Substitutions in a Minibinder Against a Nucleotidyltransferase Domain Protein

The target is a nucleotidyltransferase domain-containing protein from Candidatus Accumulibacter.

Target sequence: MFGHEQSRWDELLQVLRDTFQTNKDIHAAWYYGSVARGEDEPHSDLDIAVIAPDGRVDETVESVRQALREVEDRLYLSCSVVGLSPSDVARLSGGDDWWQNMARDAKILKGVGPEPYAAKLIRQSTKT

Starting binder sequence: SLARLKRDARRLAASPEFREAMAENPGLKAGFESLERLLGENYSRSFVEYRLRSFFRRVRRSVPRLRDVFLRIVAA

This is the structural model for those sequences.
Amino acid sequence: MFGHEQSRWDELLQVLRDTFQTNKDIHAAWYYGSVARGEDEPHSDLDIAVIAPDGRVDETVESVRQALREVEDRLYLSCSVVGLSPSDVARLSGGDDWWQNMARDAKILKGVGPEPYAAKLIRQSTKT
Amino acid sequence: SLARLKRDARRLAASPEFREAMAENPGLKAGFESLERLLGENYSRSFVEYRLRSFFRRVRRSVPRLRDVFLRIVAA
């Protein structure tokens, strides 16, 4: 019977944290959605957002997906990875419904959370 | 593939069936308006593709007649 147990989620999350710490292109990473809310079902994906430099998002997402294949296969779990650049975050913060829902649930895998990250980007783009 | 997804979205949006569905389904309409705003900005290619695919899944699941329209658009 496939499903997830708390210990398998904990192991996947630890592998993710370790994987992301060694990837210099990942500025921040979060998990969100039903697993983060504790409302996951037997077939739920782990929803993951990774932040990578402008112009490197696509290759970073593919690298992450490739790095996760072994643990997904071993634990019978599935990850849904979406990538954003700092420019994407700056545009999404402040009103986008998807961002608001993701940021509300988010838990940290690397860096700071979604709202502090967005605030830092906006501060950096503004002259004083 | 992003150009193809954008083309498919424009053709769906132009269809009478889609306009009728939006009139009957406020959630679908709100989702489409959010997508339109996203397409008018300079988001990364990966994120735009993710959001377009998510919207198309909603279309296929929500309204049976839109599923057939969408499948014809994709096949063209």
């Amino acid at each position: 019977m496939f499903g997830h147990e708390q210990s398998r989620w904990d192991e996947l999350l630890q592998v993710l944290r370790d994987t992301f710490q060694t990837n210099k292109d990942i500025h921040a990473a979060w998990y969100y959605g039903s697993v983060a809310r504790g409302e996951d079902e037997p077939h739920s994906d782990l929803d993951i957002a990774v932040i990578a430099p402008d112009g490197r998002v696509d290759e970073t997402v593919e690298s992450v997906r490739q790095a996760l294949r072994e643990v997904e296969d071993r634990l019978y779990l599935s990850c849904s990875v979406v990538g954003l650049s700092p420019s994407d975050v700056a545009r999404l913060s402040g009103g986008d419904d998807w961002w608001q829902n993701m940021a509300r649930d988010a838990k940290i895998l690397k860096g700071v959370g979604p709202e502090p990250y967005a605030a830092k980007l906006i501060r950096q783009s503004t002259k004083t | 593939s992003l150009a193809r997804l954008k083309r498919d979205a424009r053709r769906l949006a132009a269809s009478p069936e889609f306009r009728e569905a939006m009139a009957e389904n406020p959630g679908l309409k709100a989702g489409f308006e959010s997508l339109e705003r996203l397409l008018g900005e300079n988001y990364s290619r990966s994120f735009v593709e993710y959001r377009l695919r998510s919207f198309f899944r909603r279309v296929r699941r929500s309204v049976p007649r839109l599923r057939d329209v969408f499948l014809r658009i994709v096949a063209a």

All structures and binding effects described here are predicted by computation, and none has been measured.

1. The starting binder is the first template, the design that each mutant modifies and is compared with. Y43R replaces a loop tyrosine resting against target Asp88, Arg91 and Leu92. The predicted interaction loses much of its strength. No reliable bound arrangement emerges, probably because arginine removes the aromatic ring and brings positive charge near target Arg91.

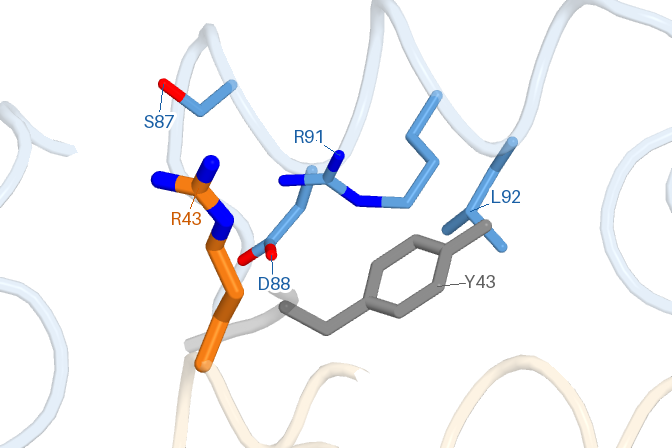
Y43R beside target Asp88, Arg91 and Leu92, with the old side chain gray, the new one orange and target residues blue. These views use one predicted model apiece and draw its polar contacts as dashes; some don't hold up in repeat predictions, and the text doesn't count them.

2. F47N alters a residue in the binder's fourth helix that packs against target Val82, Leu84, Leu92 and Trp98. Following this substitution, the modelled complex is far less stable. Its geometry is uncertain, but a small polar amide seems ill suited to this hydrophobic pocket.

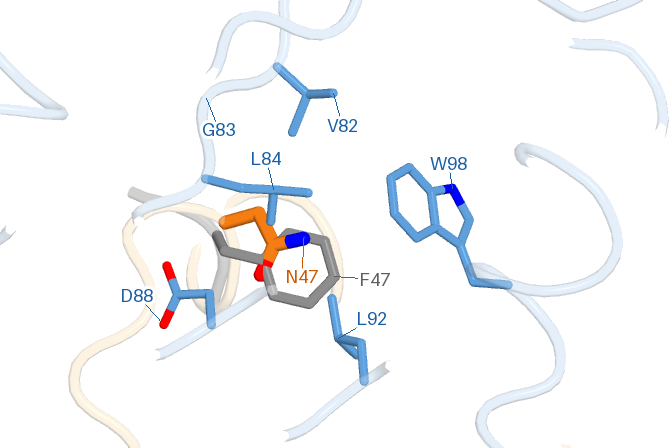
F47N overlaid on the template's pose, near target Val82, Leu84, Leu92 and Trp98.

3. E41F changes a loop glutamate that only grazes target Arg91. Predicted recognition of the target about equals the template's. The ring packs on Arg91, perhaps offsetting two lost contacts: binder Asn42's backbone hydrogen bond to Arg91 and binder Phe47's packing on target Val82. The template is unchanged.

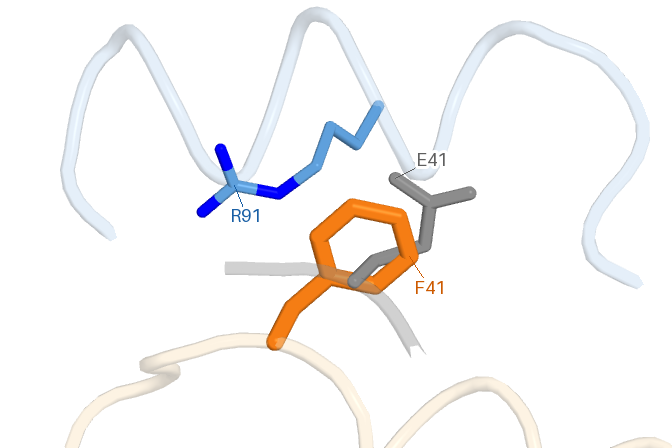
E41F beside target Arg91.

4. S44D replaces a loop serine that touches target Val57 and hydrogen-bonds to target Asp88 through both backbone and side chain. The computed interaction loses strength against the template. The mutant cannot be placed with confidence, and repulsion from Asp88 is a plausible cause.

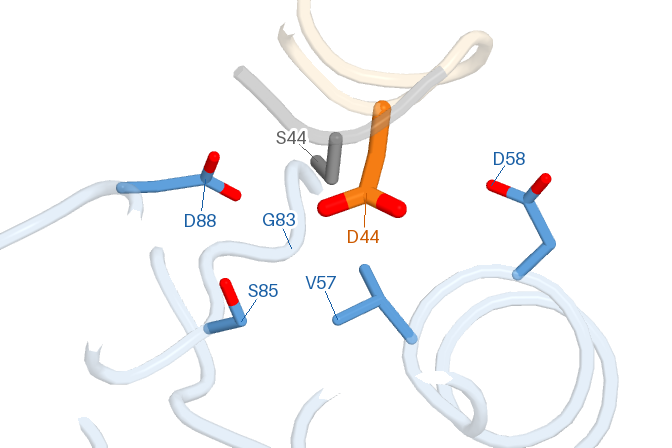
S44D near target Val57, Asp58 and Asp88.

5. R45D reverses the charge of a fourth-helix residue in marginal contact with target Asp58. The complex is predicted to be about equally stable. The new carboxylate lies near Asp58 without evident penalty, suggesting that this position contributes little. The template keeps Arg45.

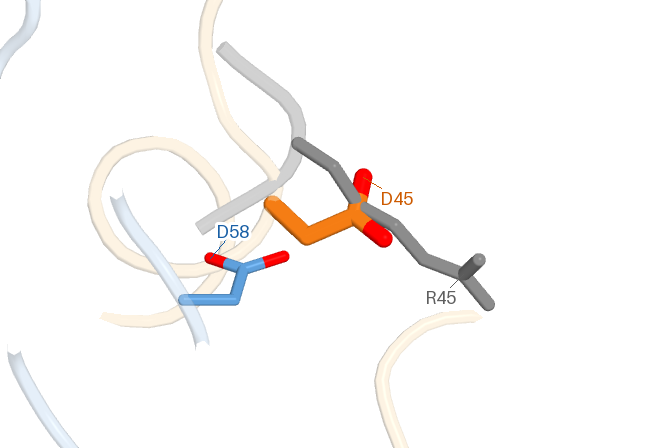
R45D beside target Asp58.

6. F47R puts arginine in place of the ring lying against target Val82, Leu84, Leu92 and Trp98. Predicted recognition is far poorer than in the template. No dependable binding mode appears. Arginine has ample length, but burying its charge among nonpolar groups is probably costly.

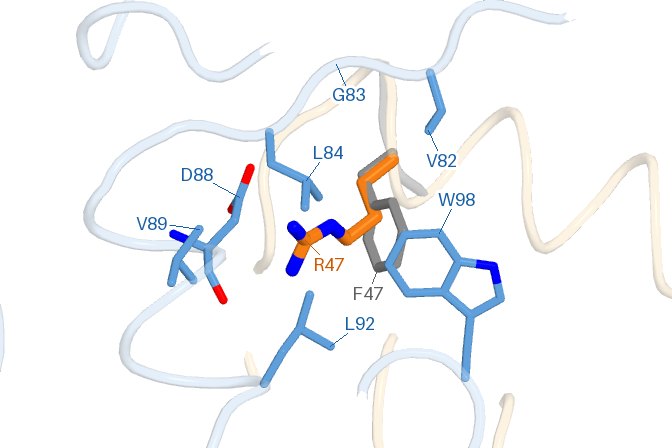
F47R overlaid on the template's pose, near target Val82, Leu84, Leu92 and Trp98.

7. R45E introduces a longer acid where the binder's arginine brushes target Asp58. The modelled interaction keeps roughly the template's strength. Glutamate also sits near the like-charged Asp58, supporting the view that charge matters little here. The substitution is not retained.

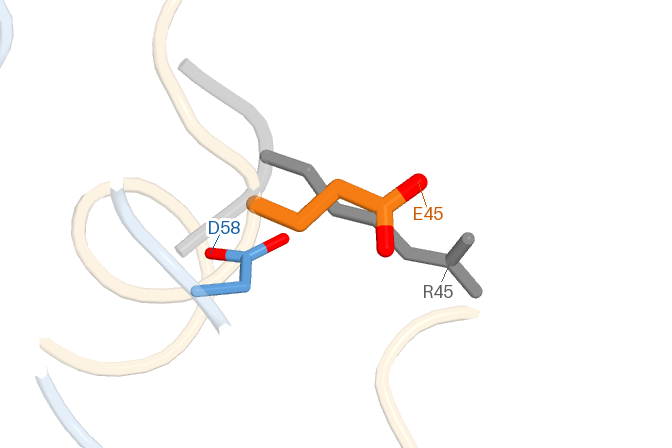
R45E beside target Asp58.

8. S46D changes a fourth-helix serine whose backbone hydrogen-bonds to target Asp58. Following the substitution, the predicted complex is more stable. Asp46 keeps that bond and adds a salt bridge to target Arg65, packing on Val61 and a hydrogen bond to the Gly83 backbone. These gains apparently outweigh the nearby charge of Asp58 and binder Phe47's lost contact with target Val82. This mutant becomes the template.

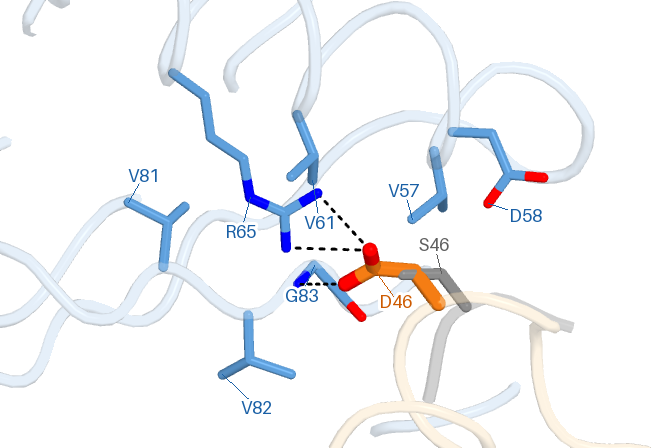
S46D among target Asp58, Val61, Arg65 and Gly83.

9. R51L replaces a fourth-helix arginine that forms a salt bridge with target Asp96 and lies against Trp98. Computed recognition is much poorer than in the template. Leucine makes no consistent target contact, and binder Ser44 leaves target Val57. The site probably needs arginine's reach, its charge, or both.

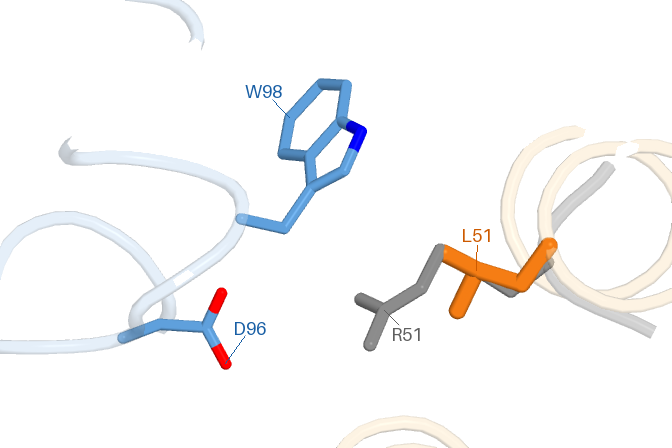
R51L near target Asp96 and Trp98.

10. S44N places an amide where the binder's serine contacts target Val57 and Asp88. The predicted interaction gains strength over the template. Asn44 trades those contacts for a hydrogen bond to the target's Gly83 backbone. Binder Ser34 now packs on target Asp96 and Asp97 and bonds to the latter's backbone, while binder Asp46 moves away from target Asp58 and Val61. The benefit may come from this wider adjustment, with a neutral amide suiting acidic surroundings better than aspartate. The template now carries S46D+S44N.

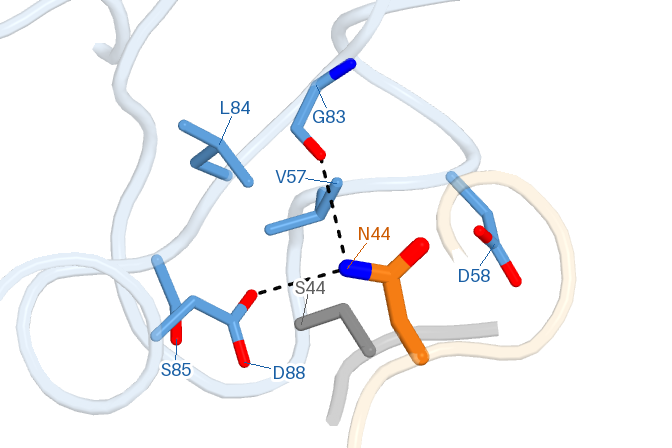
S44N near target Val57, Asp58, Gly83 and Asp88.

11. Y50I alters a fourth-helix tyrosine that packs on target Val82 and Trp98 and, in this template, hydrogen-bonds to target Tyr32 and Trp98. The modelled complex is far less stable, with no well-defined arrangement. Isoleucine lacks both the flat ring and the hydroxyl, and either loss could be responsible.

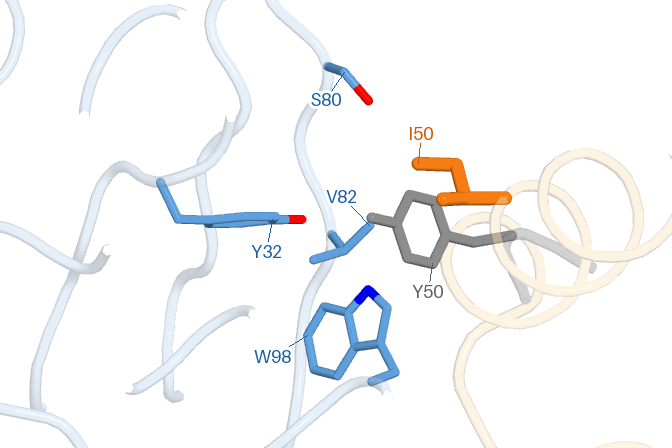
Y50I near target Tyr32, Val82 and Trp98.

12. E41D shortens a binder glutamate that now forms a salt bridge with target Arg91. Predicted recognition is far poorer than in the template. Aspartate scarcely reaches Arg91, and binder Ser34 loses its contacts with target Asp96 and Asp97, although binder Asp46 bonds to the target's Gly83 backbone. Reach may be the issue, since phenylalanine, which packed on Arg91, was tolerated in the starting binder.

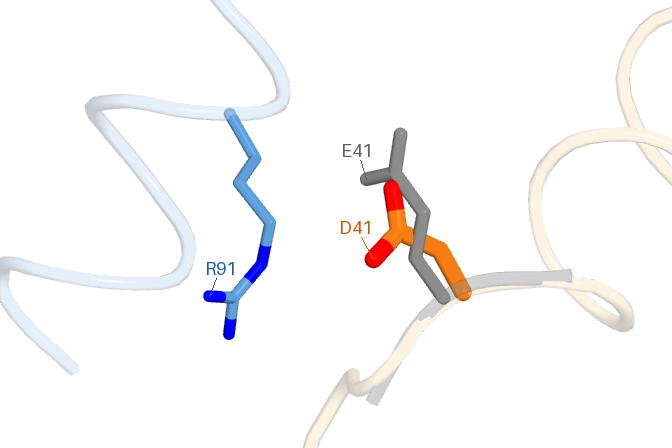
E41D beside target Arg91.

13. F47L substitutes an aliphatic side chain for the ring contacting target Val82, Leu84, Leu92 and Trp98. The computed interaction loses much of the template's strength. The mutant has no trustworthy placement on the target. Hydrophobicity alone seems insufficient, so the ring's size and shape probably matter.

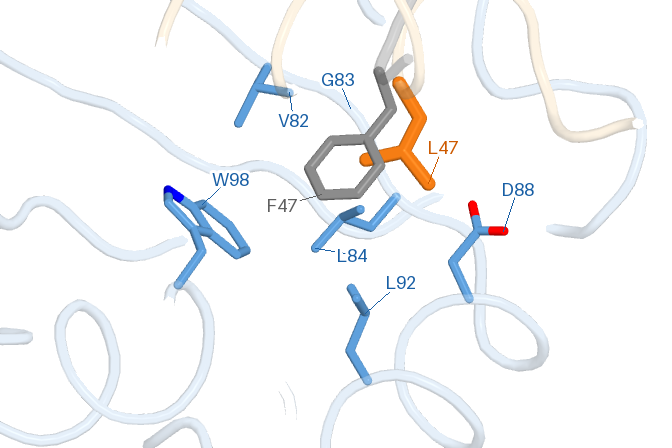
F47L overlaid on the template's pose, near target Val82, Leu84, Leu92 and Trp98.

14. N44D converts the amide bonded to the target's Gly83 backbone into a carboxylate. Following this substitution, the complex is predicted to be much less stable, and its structure is uncertain. The two residues are nearly identical in size, which implicates the lost hydrogen-bond donor or negative charge near target Asp58 and Asp88, consistent with S44D.

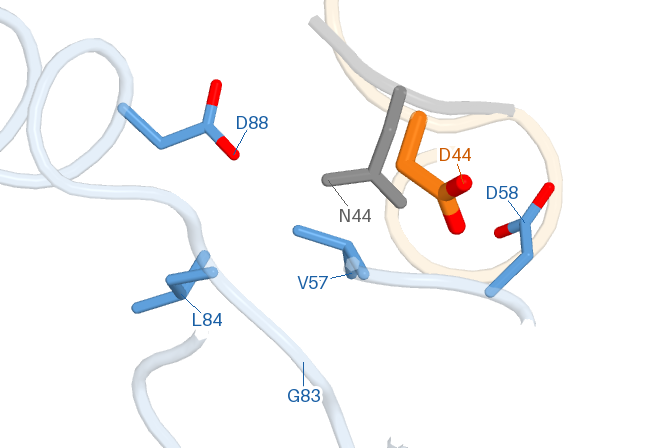
N44D near target Asp58, Gly83 and Asp88.

15. Y43F removes the hydroxyl from the ring packed against target Asp88, Arg91 and Leu92. Predicted recognition improves over the template. Phenylalanine touches the same residues, so the contacts do not explain the gain, though it may avoid partly burying a polar group. The substitution joins the template.

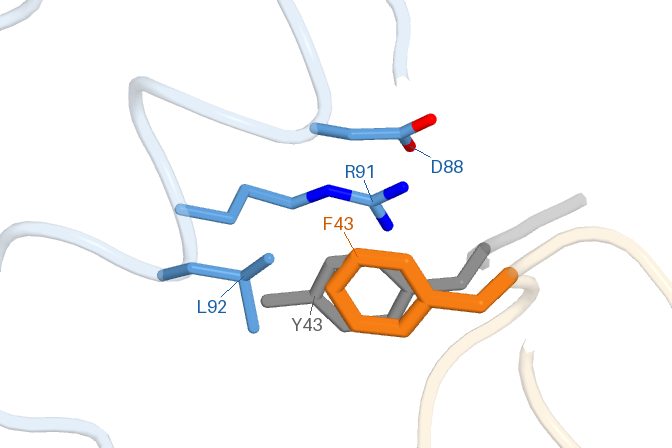
Y43F beside target Asp88, Arg91 and Leu92.

16. F47V places a small, branched side chain where the binder's ring meets target Val82, Leu84, Leu92 and Trp98. The modelled interaction is far weaker than the template's. No convincing bound structure results. Valine presumably underfills the pocket, in keeping with the leucine mutant.

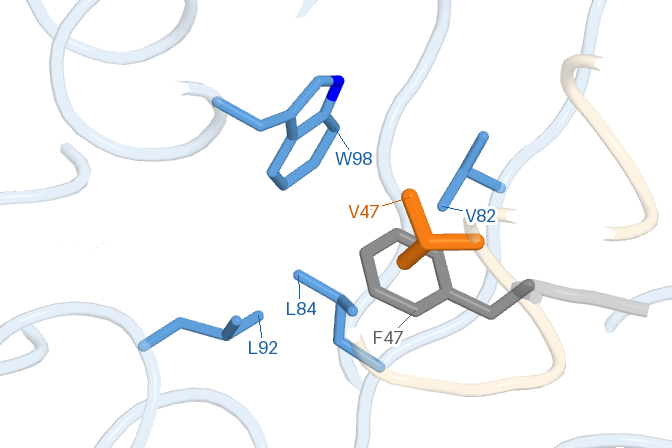
F47V near target Val82, Leu84, Leu92 and Trp98.

17. G31V adds a side chain in the binder's third helix, where glycine makes only glancing contact with target Asp97. The predicted complex is less stable. Valine touches Asp97 just as lightly, so the contacts offer no explanation. The template keeps Gly31.

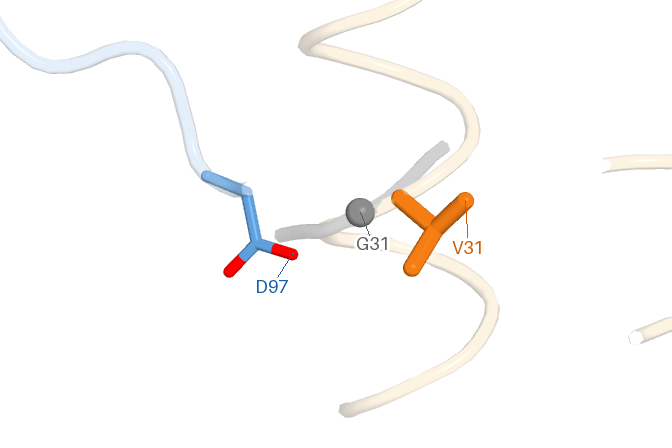
G31V beside target Asp97.

The best design is mutant 15, carrying Y43F+S44N+S46D. It is predicted to bind far better than the starting binder, with a confidently modelled interface.

Final binder sequence: SLARLKRDARRLAASPEFREAMAENPGLKAGFESLERLLGENFNRDFVEYRLRSFFRRVRRSVPRLRDVFLRIVAA

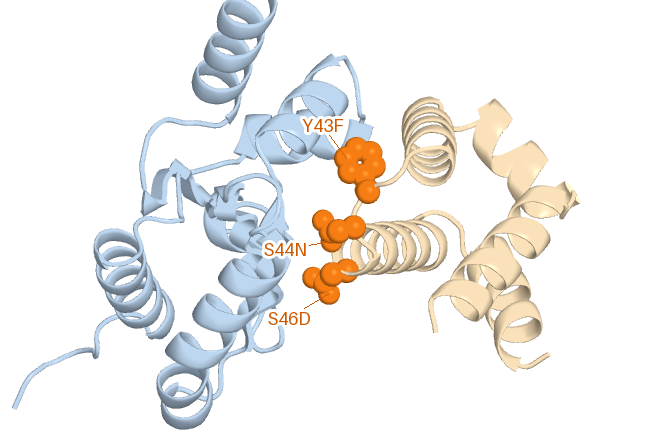
The whole final complex, with the target pale blue, the binder pale orange and side chains that differ from the start as orange spheres.

For this target, the predictions favor an aromatic core. Binder Phe47 fills the pocket formed by target Val82, Leu84, Leu92 and Trp98, and binder Tyr50 packs beside it, hydrogen-bonding to target Tyr32 and Trp98. At binder position 43, phenylalanine is preferred to tyrosine against target Asp88, Arg91 and Leu92.

Around that core, they favor complementary charges with enough reach: binder Glu41 to target Arg91, binder Asp46 to target Arg65, and binder Arg51 to target Asp96. Binder Ser34, Asn42 and Arg58 add polar contacts with target Asp97 or Arg91, though none was varied. Binder position 44 does best with neutral asparagine, although its bond to target Gly83 is not evident in the final model, and position 45 tolerates either charge.

The predictions argue against smaller or charged residues at binder position 47, arginine at 43, aspartate at 41 or 44, isoleucine at 50, leucine at 51 and valine at 31.